Client: Which surface does this nanobody cover on its target, a Velvet domain-containing protein from Stachybotrys?

The target is: MPSASIVRQPPHRAPLNAPMSPQPSVELRVRNSQANAYYFCMAVLVDVHGQVIDKGLAGDNMPGGVAGRRSGNRTPITFEFVDLEVGVVCHCAIRIDIYLMDQTGSNLVAQVTTRDIEVCNN

The starting binder is: EVQLVESGGGLVQPGGSLRLSCAASGVTDDVAIMGWFRQAPGKGREFVATHFSDDIFSRTNYADSVKGRFTISRDNAGNSVYLQMNSLRAEDTAVYYCLFIGDIIGSRTRIITYWGQGTQVTVSS

Consultant: It covers a hydrophobic patch around target Tyr38, Phe40, Met42, Tyr99 and Met101, plus the loop carrying Asp60 and Met62. All structures and binding effects here are predictions, and experiments might disagree.

Client: Call the best design so far the parent. How does a candidate with binder mutations Asp30 to Asn, Phe57 to Tyr and Ile111 to Glu fare against it?

Consultant: It is predicted to fare worse, with no reliable placement on the target. Binder Ile111 normally rests against target Phe40, Met42 and Tyr99, where a charge is plausibly unwelcome.

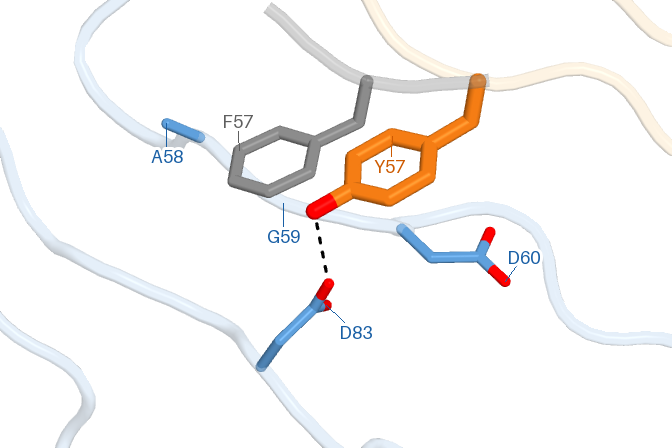
Phe57 to Tyr is shown near target Asp60 and Asp83, with the old side chain gray, the new orange and target residues blue. Only one of the repeated predictions is pictured each time, with dashes for its possible hydrogen bonds; the description keeps to bonds found in a majority of the models.

Client: Are Asp30 to Ala, Arg59 to Leu and Ile111 to Glu likely to make it stickier?

Consultant: No, the prediction is less sticky, and the pose is uncertain. Glutamate again faces hydrophobic surroundings, and leucine cannot replace binder Arg59's salt bridge to target Asp60.

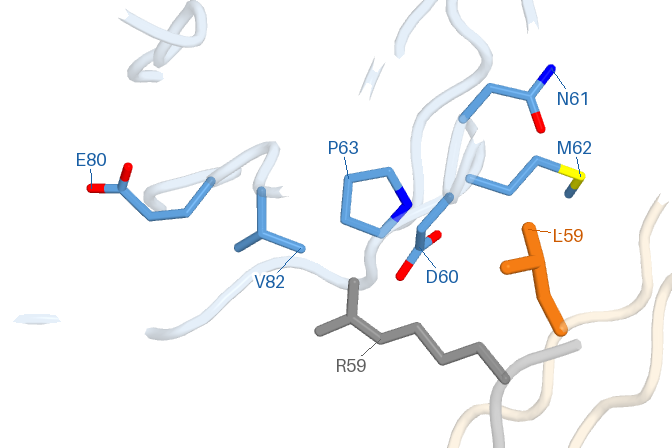
Arg59 to Leu is shown near target Asp60 and Glu80.

Client: What affinity change is expected from Arg59 to Lys, Arg108 to Asp and Thr109 to Gln?

Consultant: A predicted decrease. In the parent's CDR3 loop, Arg108 makes a backbone hydrogen bond with target Arg95, which binder Thr109 grazes. Without a dependable new pose, the cause stays open.

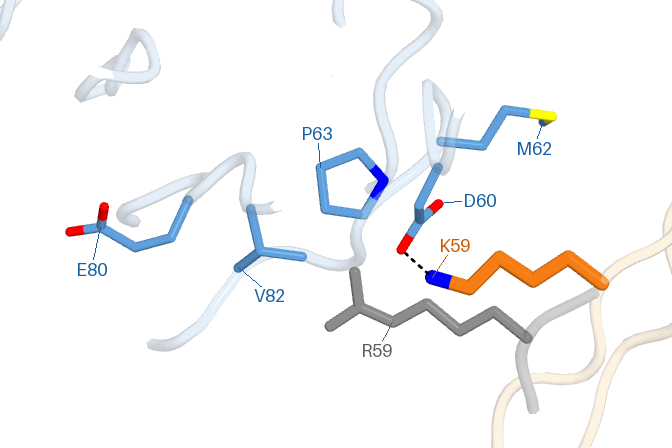
Arg59 to Lys is shown near target Asp60 and Glu80.

Client: Do Phe57 to Asn, Arg59 to Lys, Ile101 to Leu and Thr109 to Gln strengthen binding?

Consultant: No, modelled binding weakens, and no clear pose emerges. Lysine keeps arginine's charge and leucine keeps isoleucine's greasiness, so shape may matter, though the other mutations could be responsible.

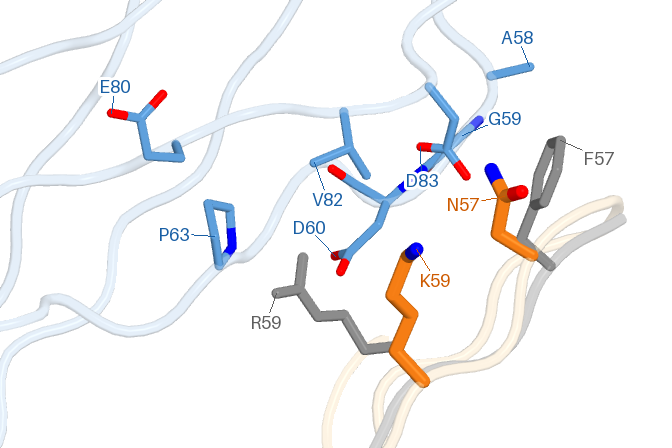
Arg59 to Lys and Phe57 to Asn are overlaid on the parent's pose near target Asp60 and Asp83.

Client: Does a candidate with Val31 to Asp, Ala32 to Thr, Asp54 to Asn and Ile56 to Arg gain or lose affinity?

Consultant: It gains predicted affinity and becomes the parent. In CDR2, Arg56 forms a salt bridge with target Glu85, where isoleucine had no lasting contact. Binder Asn54 turns a glancing touch into a hydrogen bond to target Gly59's backbone. These probably matter more than the CDR1 mutations, which make little or no contact.

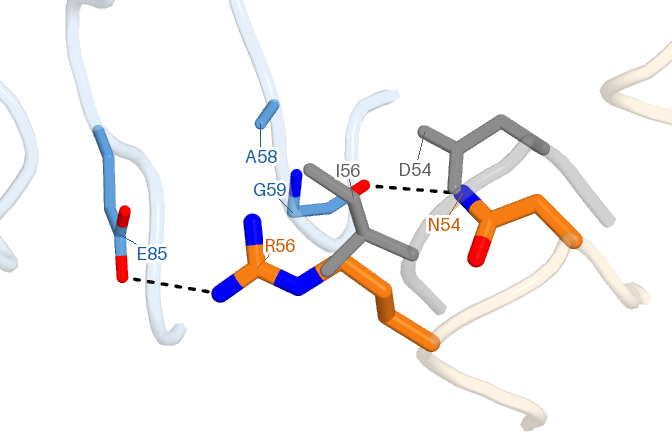
Asp54 to Asn and Ile56 to Arg are shown near target Gly59 and Glu85.

Client: Assume Asp31 to Leu, Ile111 to Asn and Thr113 to Ala are introduced. Does binding drop?

Consultant: Yes, it is predicted to drop. The binder shifts, its Asn111 gives up the packing against target Phe40, Met42 and Tyr99, and its Ala113 loses both target Met101 and the hydrogen bond to target Ser106.

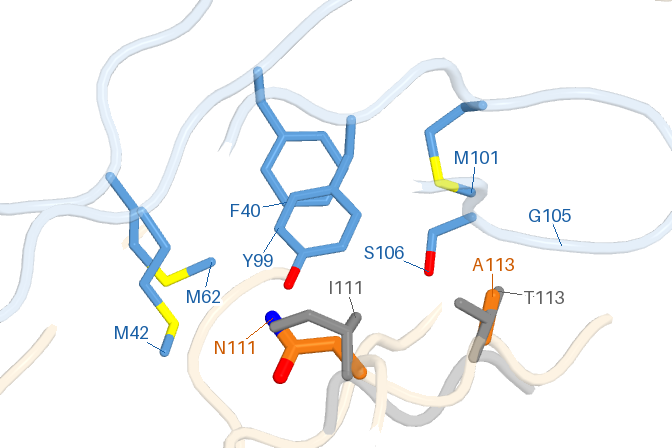
Ile111 to Asn and Thr113 to Ala are shown near target Tyr99, Met101 and Ser106.

Client: How do Leu99 to Pro, Ile105 to Thr, Ser107 to Gly and Ile111 to Thr fare?

Consultant: Worse, by prediction. Binder Thr111 keeps target Tyr99 and adds a backbone hydrogen bond to target Ser106, but leaves target Phe40 and Met42. The pose moves, breaking the bonds from binder Asn54 and Arg56, and new contacts apparently fail to compensate.

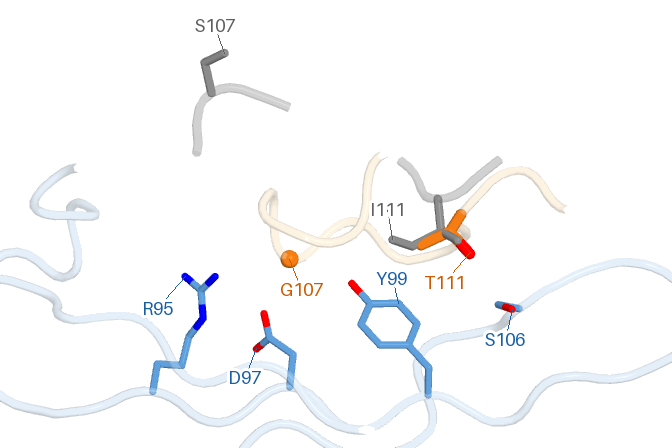
Ile111 to Thr and Ser107 to Gly are shown near target Tyr99 and Ser106, with the parent overlaid on the new pose.

Client: Would Asp31 to Leu, Thr50 to Ile, Ile101 to Tyr and Gly106 to Phe make it stickier?

Consultant: No, it is expected to be less sticky. Binder Tyr101 and Phe106 add packing, but Ile50 loses threonine's hydrogen bond and packing with target Tyr38. The binder also shifts and sheds other contacts, perhaps to accommodate the bulk.

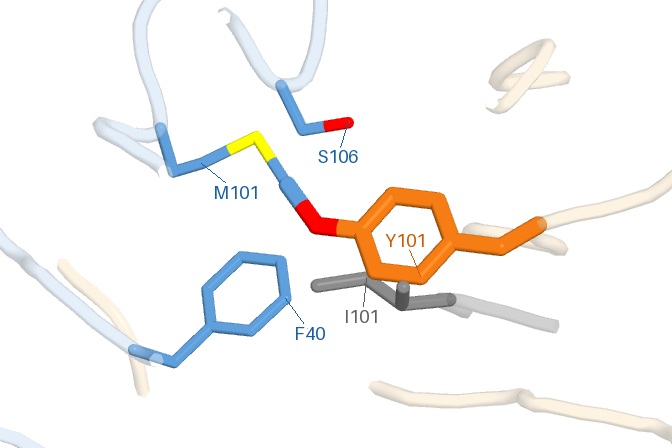
Ile101 to Tyr is shown near target Phe40, Met101 and Ser106.

Client: What is expected from Asp31 to Tyr, Ile33 to Trp, Ile105 to Val and Thr113 to Val?

Consultant: A decrease in computed affinity. In CDR1, Trp33 keeps target Phe40 and Met62 and adds target Tyr38 and Pro63. However, binder Thr50 stops packing against that tyrosine, and binder Val113 lacks the hydroxyl to bond with target Serine 106. Those losses may outweigh the gains, including new salt bridges elsewhere.

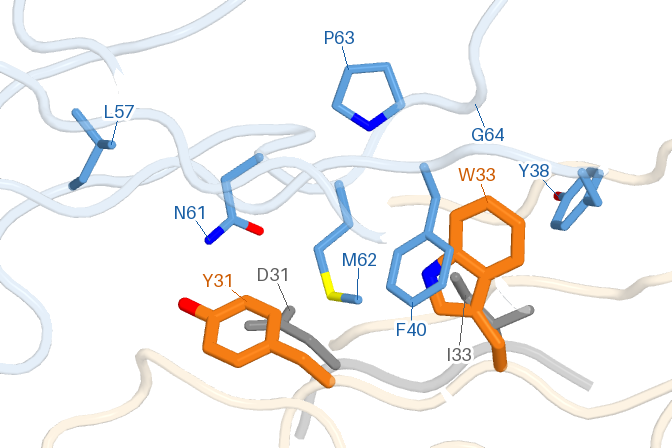
Ile33 to Trp and Asp31 to Tyr are shown near target Tyr38, Phe40 and Met62.

Client: Do Arg56 to Leu, Arg59 to Phe and Ile105 to Ala strengthen binding?

Consultant: No, predicted binding is far weaker, with no trustworthy pose. Removing the arginines that pair with target Glu85 and Asp60 is the likely reason.

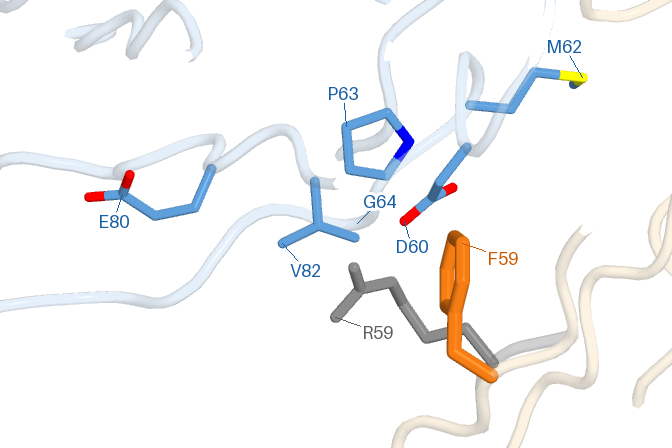
Arg59 to Phe is overlaid on the parent's pose near target Asp60 and Glu80.

Client: Do Ile105 to Val, Thr109 to Val and Ile112 to Phe gain or lose affinity?

Consultant: They gain modelled affinity, and this candidate becomes the parent. The contacts hardly explain why. Binder positions 105 and 112 stay unengaged, and 109 still only brushes target Arg95 and Tyr99, although binder Leu99 now settles against target Met101.

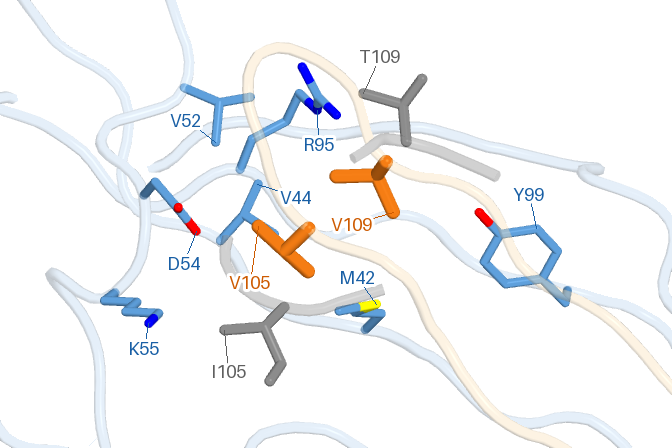
Thr109 to Val and Ile105 to Val are shown near target Val44, Arg95 and Tyr99.

Client: With Phe52 to His, Arg59 to Leu and Gly106 to Ala, does binding drop?

Consultant: Yes, it is predicted to drop sharply, leaving no convincing pose. In the parent, Phe52 lies against target Asp60 and Met62 while Arg59 pairs with that aspartate, so the hold on this loop probably suffers twice.

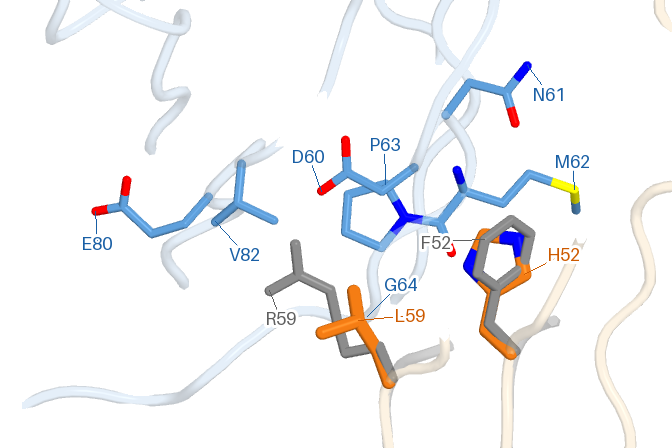
Arg59 to Leu and Phe52 to His are overlaid on the parent's pose near target Asp60 and Met62.

Client: How do Phe52 to Pro, Ile101 to Leu, Val105 to Ile and Gly106 to Tyr fare?

Consultant: Far worse in the prediction, and the placement is unresolved. Proline removes the ring against target Met62 and may distort CDR2, while leucine may fit target Phe40 less well.

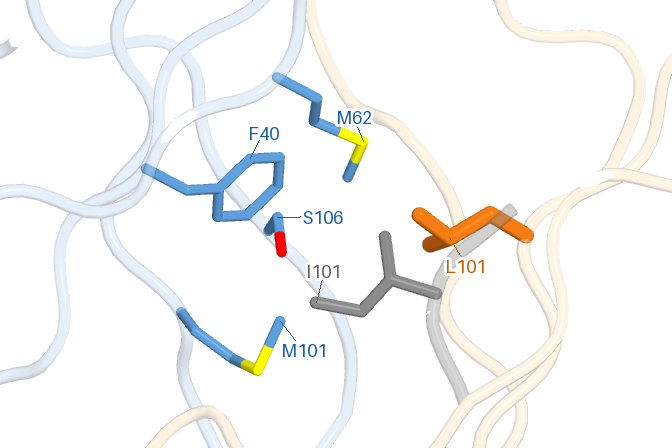
Ile101 to Leu is shown near target Phe40 and Met101.

Client: Are Asp29 to Ser, Asp103 to Ala and Arg110 to Glu likely to make it stickier?

Consultant: Yes, much stickier by prediction, making this the parent. Binder Asp103 sat against target Met42, and alanine keeps that contact while adding target Met62. Binder Val105 and Val109 now reach target Val44. Removing a charge plausibly lets CDR3 settle onto this hydrophobic surface, though the other mutations, neither in steady contact, may contribute.

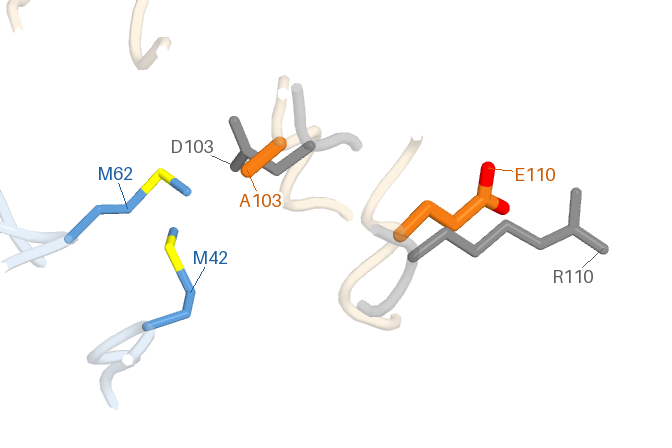
Asp103 to Ala and Arg110 to Glu are shown with target Met42 and Met62.

Client: What affinity change is expected from Thr50 to Ser, Leu99 to Val and Gly106 to Leu?

Consultant: None to speak of is predicted, so the parent stays. Serine preserves the hydrogen bond to target Tyr38, valine still meets target Met101, and leucine, like glycine, only skims the target.

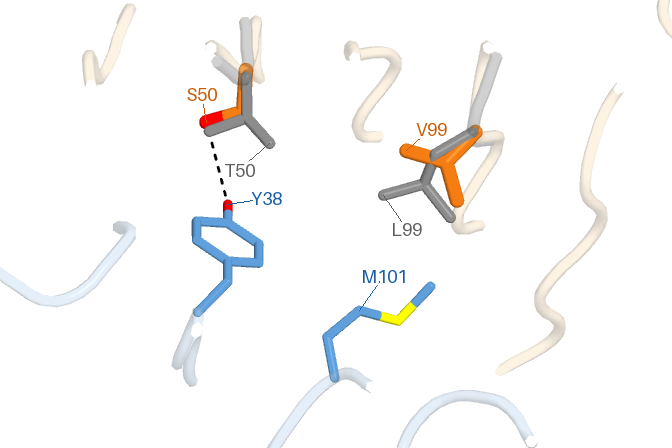
Thr50 to Ser and Leu99 to Val are shown near target Tyr38 and Met101.

Client: Do Phe57 to Gln, Val109 to Ile and Ile111 to Trp strengthen binding?

Consultant: No, computed binding is far weaker. Binder Trp111 touches more of the hydrophobic patch, but binder Gln57 trades packing against target Val82 and Asp83 for a hydrogen bond to target Asp60. Binder Asn54 and Arg59 also lose their bonds to the target backbone. The larger ring may disturb the overall fit.

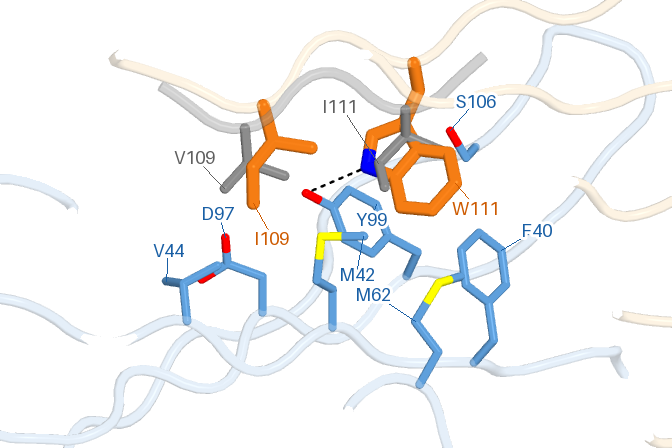
Ile111 to Trp and Val109 to Ile are shown near target Phe40, Met42 and Tyr99.

Client: Do Arg56 to Ile, Phe57 to His and Leu99 to Tyr gain or lose affinity?

Consultant: They lose a great deal of predicted affinity. The salt bridge to target Glu85 disappears, and histidine makes only faint contact where phenylalanine covered target Asp60, Val82 and Asp83. Binder Tyr99 retains target Met101, so CDR2 is the likelier cause.

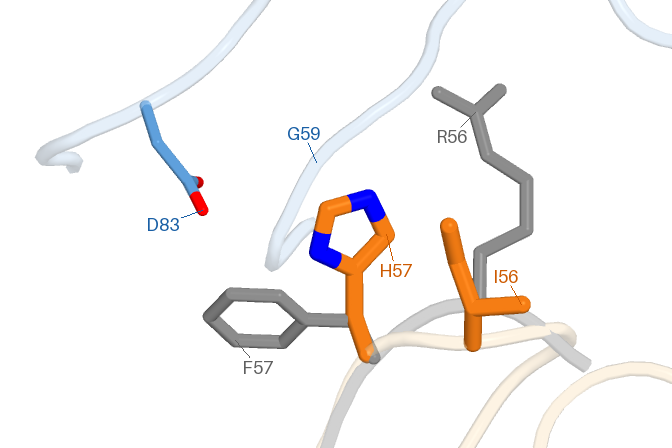
Phe57 to His and Arg56 to Ile are shown near target Gly59 and Asp83, with the parent overlaid on the new pose.

Client: Which design is best overall?

Consultant: The current parent, predicted to bind far better than the start. It carries Asp31, Thr32, Asn54 and Arg56, then Val105, Val109 and Phe112, then Ser29, Ala103 and Glu110.

Its sequence is: EVQLVESGGGLVQPGGSLRLSCAASGVTSDDTIMGWFRQAPGKGREFVATHFSNDRFSRTNYADSVKGRFTISRDNAGNSVYLQMNSLRAEDTAVYYCLFIGAIVGSRVEIFTYWGQGTQVTVSS

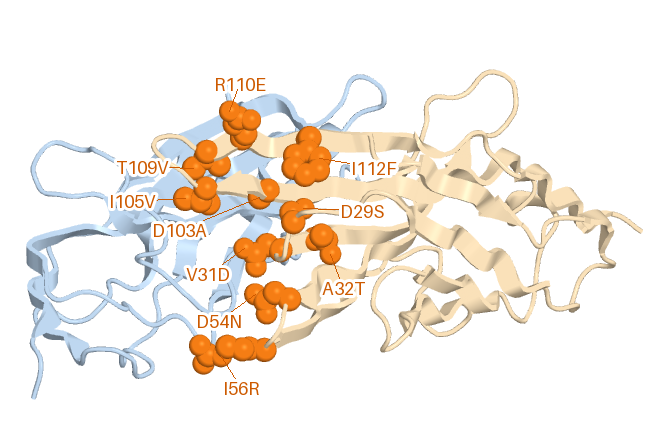
The final complex is shown with the target pale blue, the binder pale orange and side chains that differ from the start as orange spheres.

Client: What does this target want from a binder?

Consultant: The predictions favor binder arginines at 56 and 59 for target Glu85 and Asp60, supported by binder Asn54's hydrogen bond and phenylalanines at 52 and 57. Over the hydrophobic patch, they favor aliphatic side chains at binder 33, 99, 101, 103, 105, 109 and 111, beside framework Phe37, Phe47 and Trp115. Hydroxyls at binder 50 and 113 suit target Tyr38 and Ser106.

They disfavor replacing those arginines, a charge at binder 103, polar residues at 111, and large rings at 33, 101 or 111, even when contacts multiply. Since the mutations come in groups, each preference remains an inference.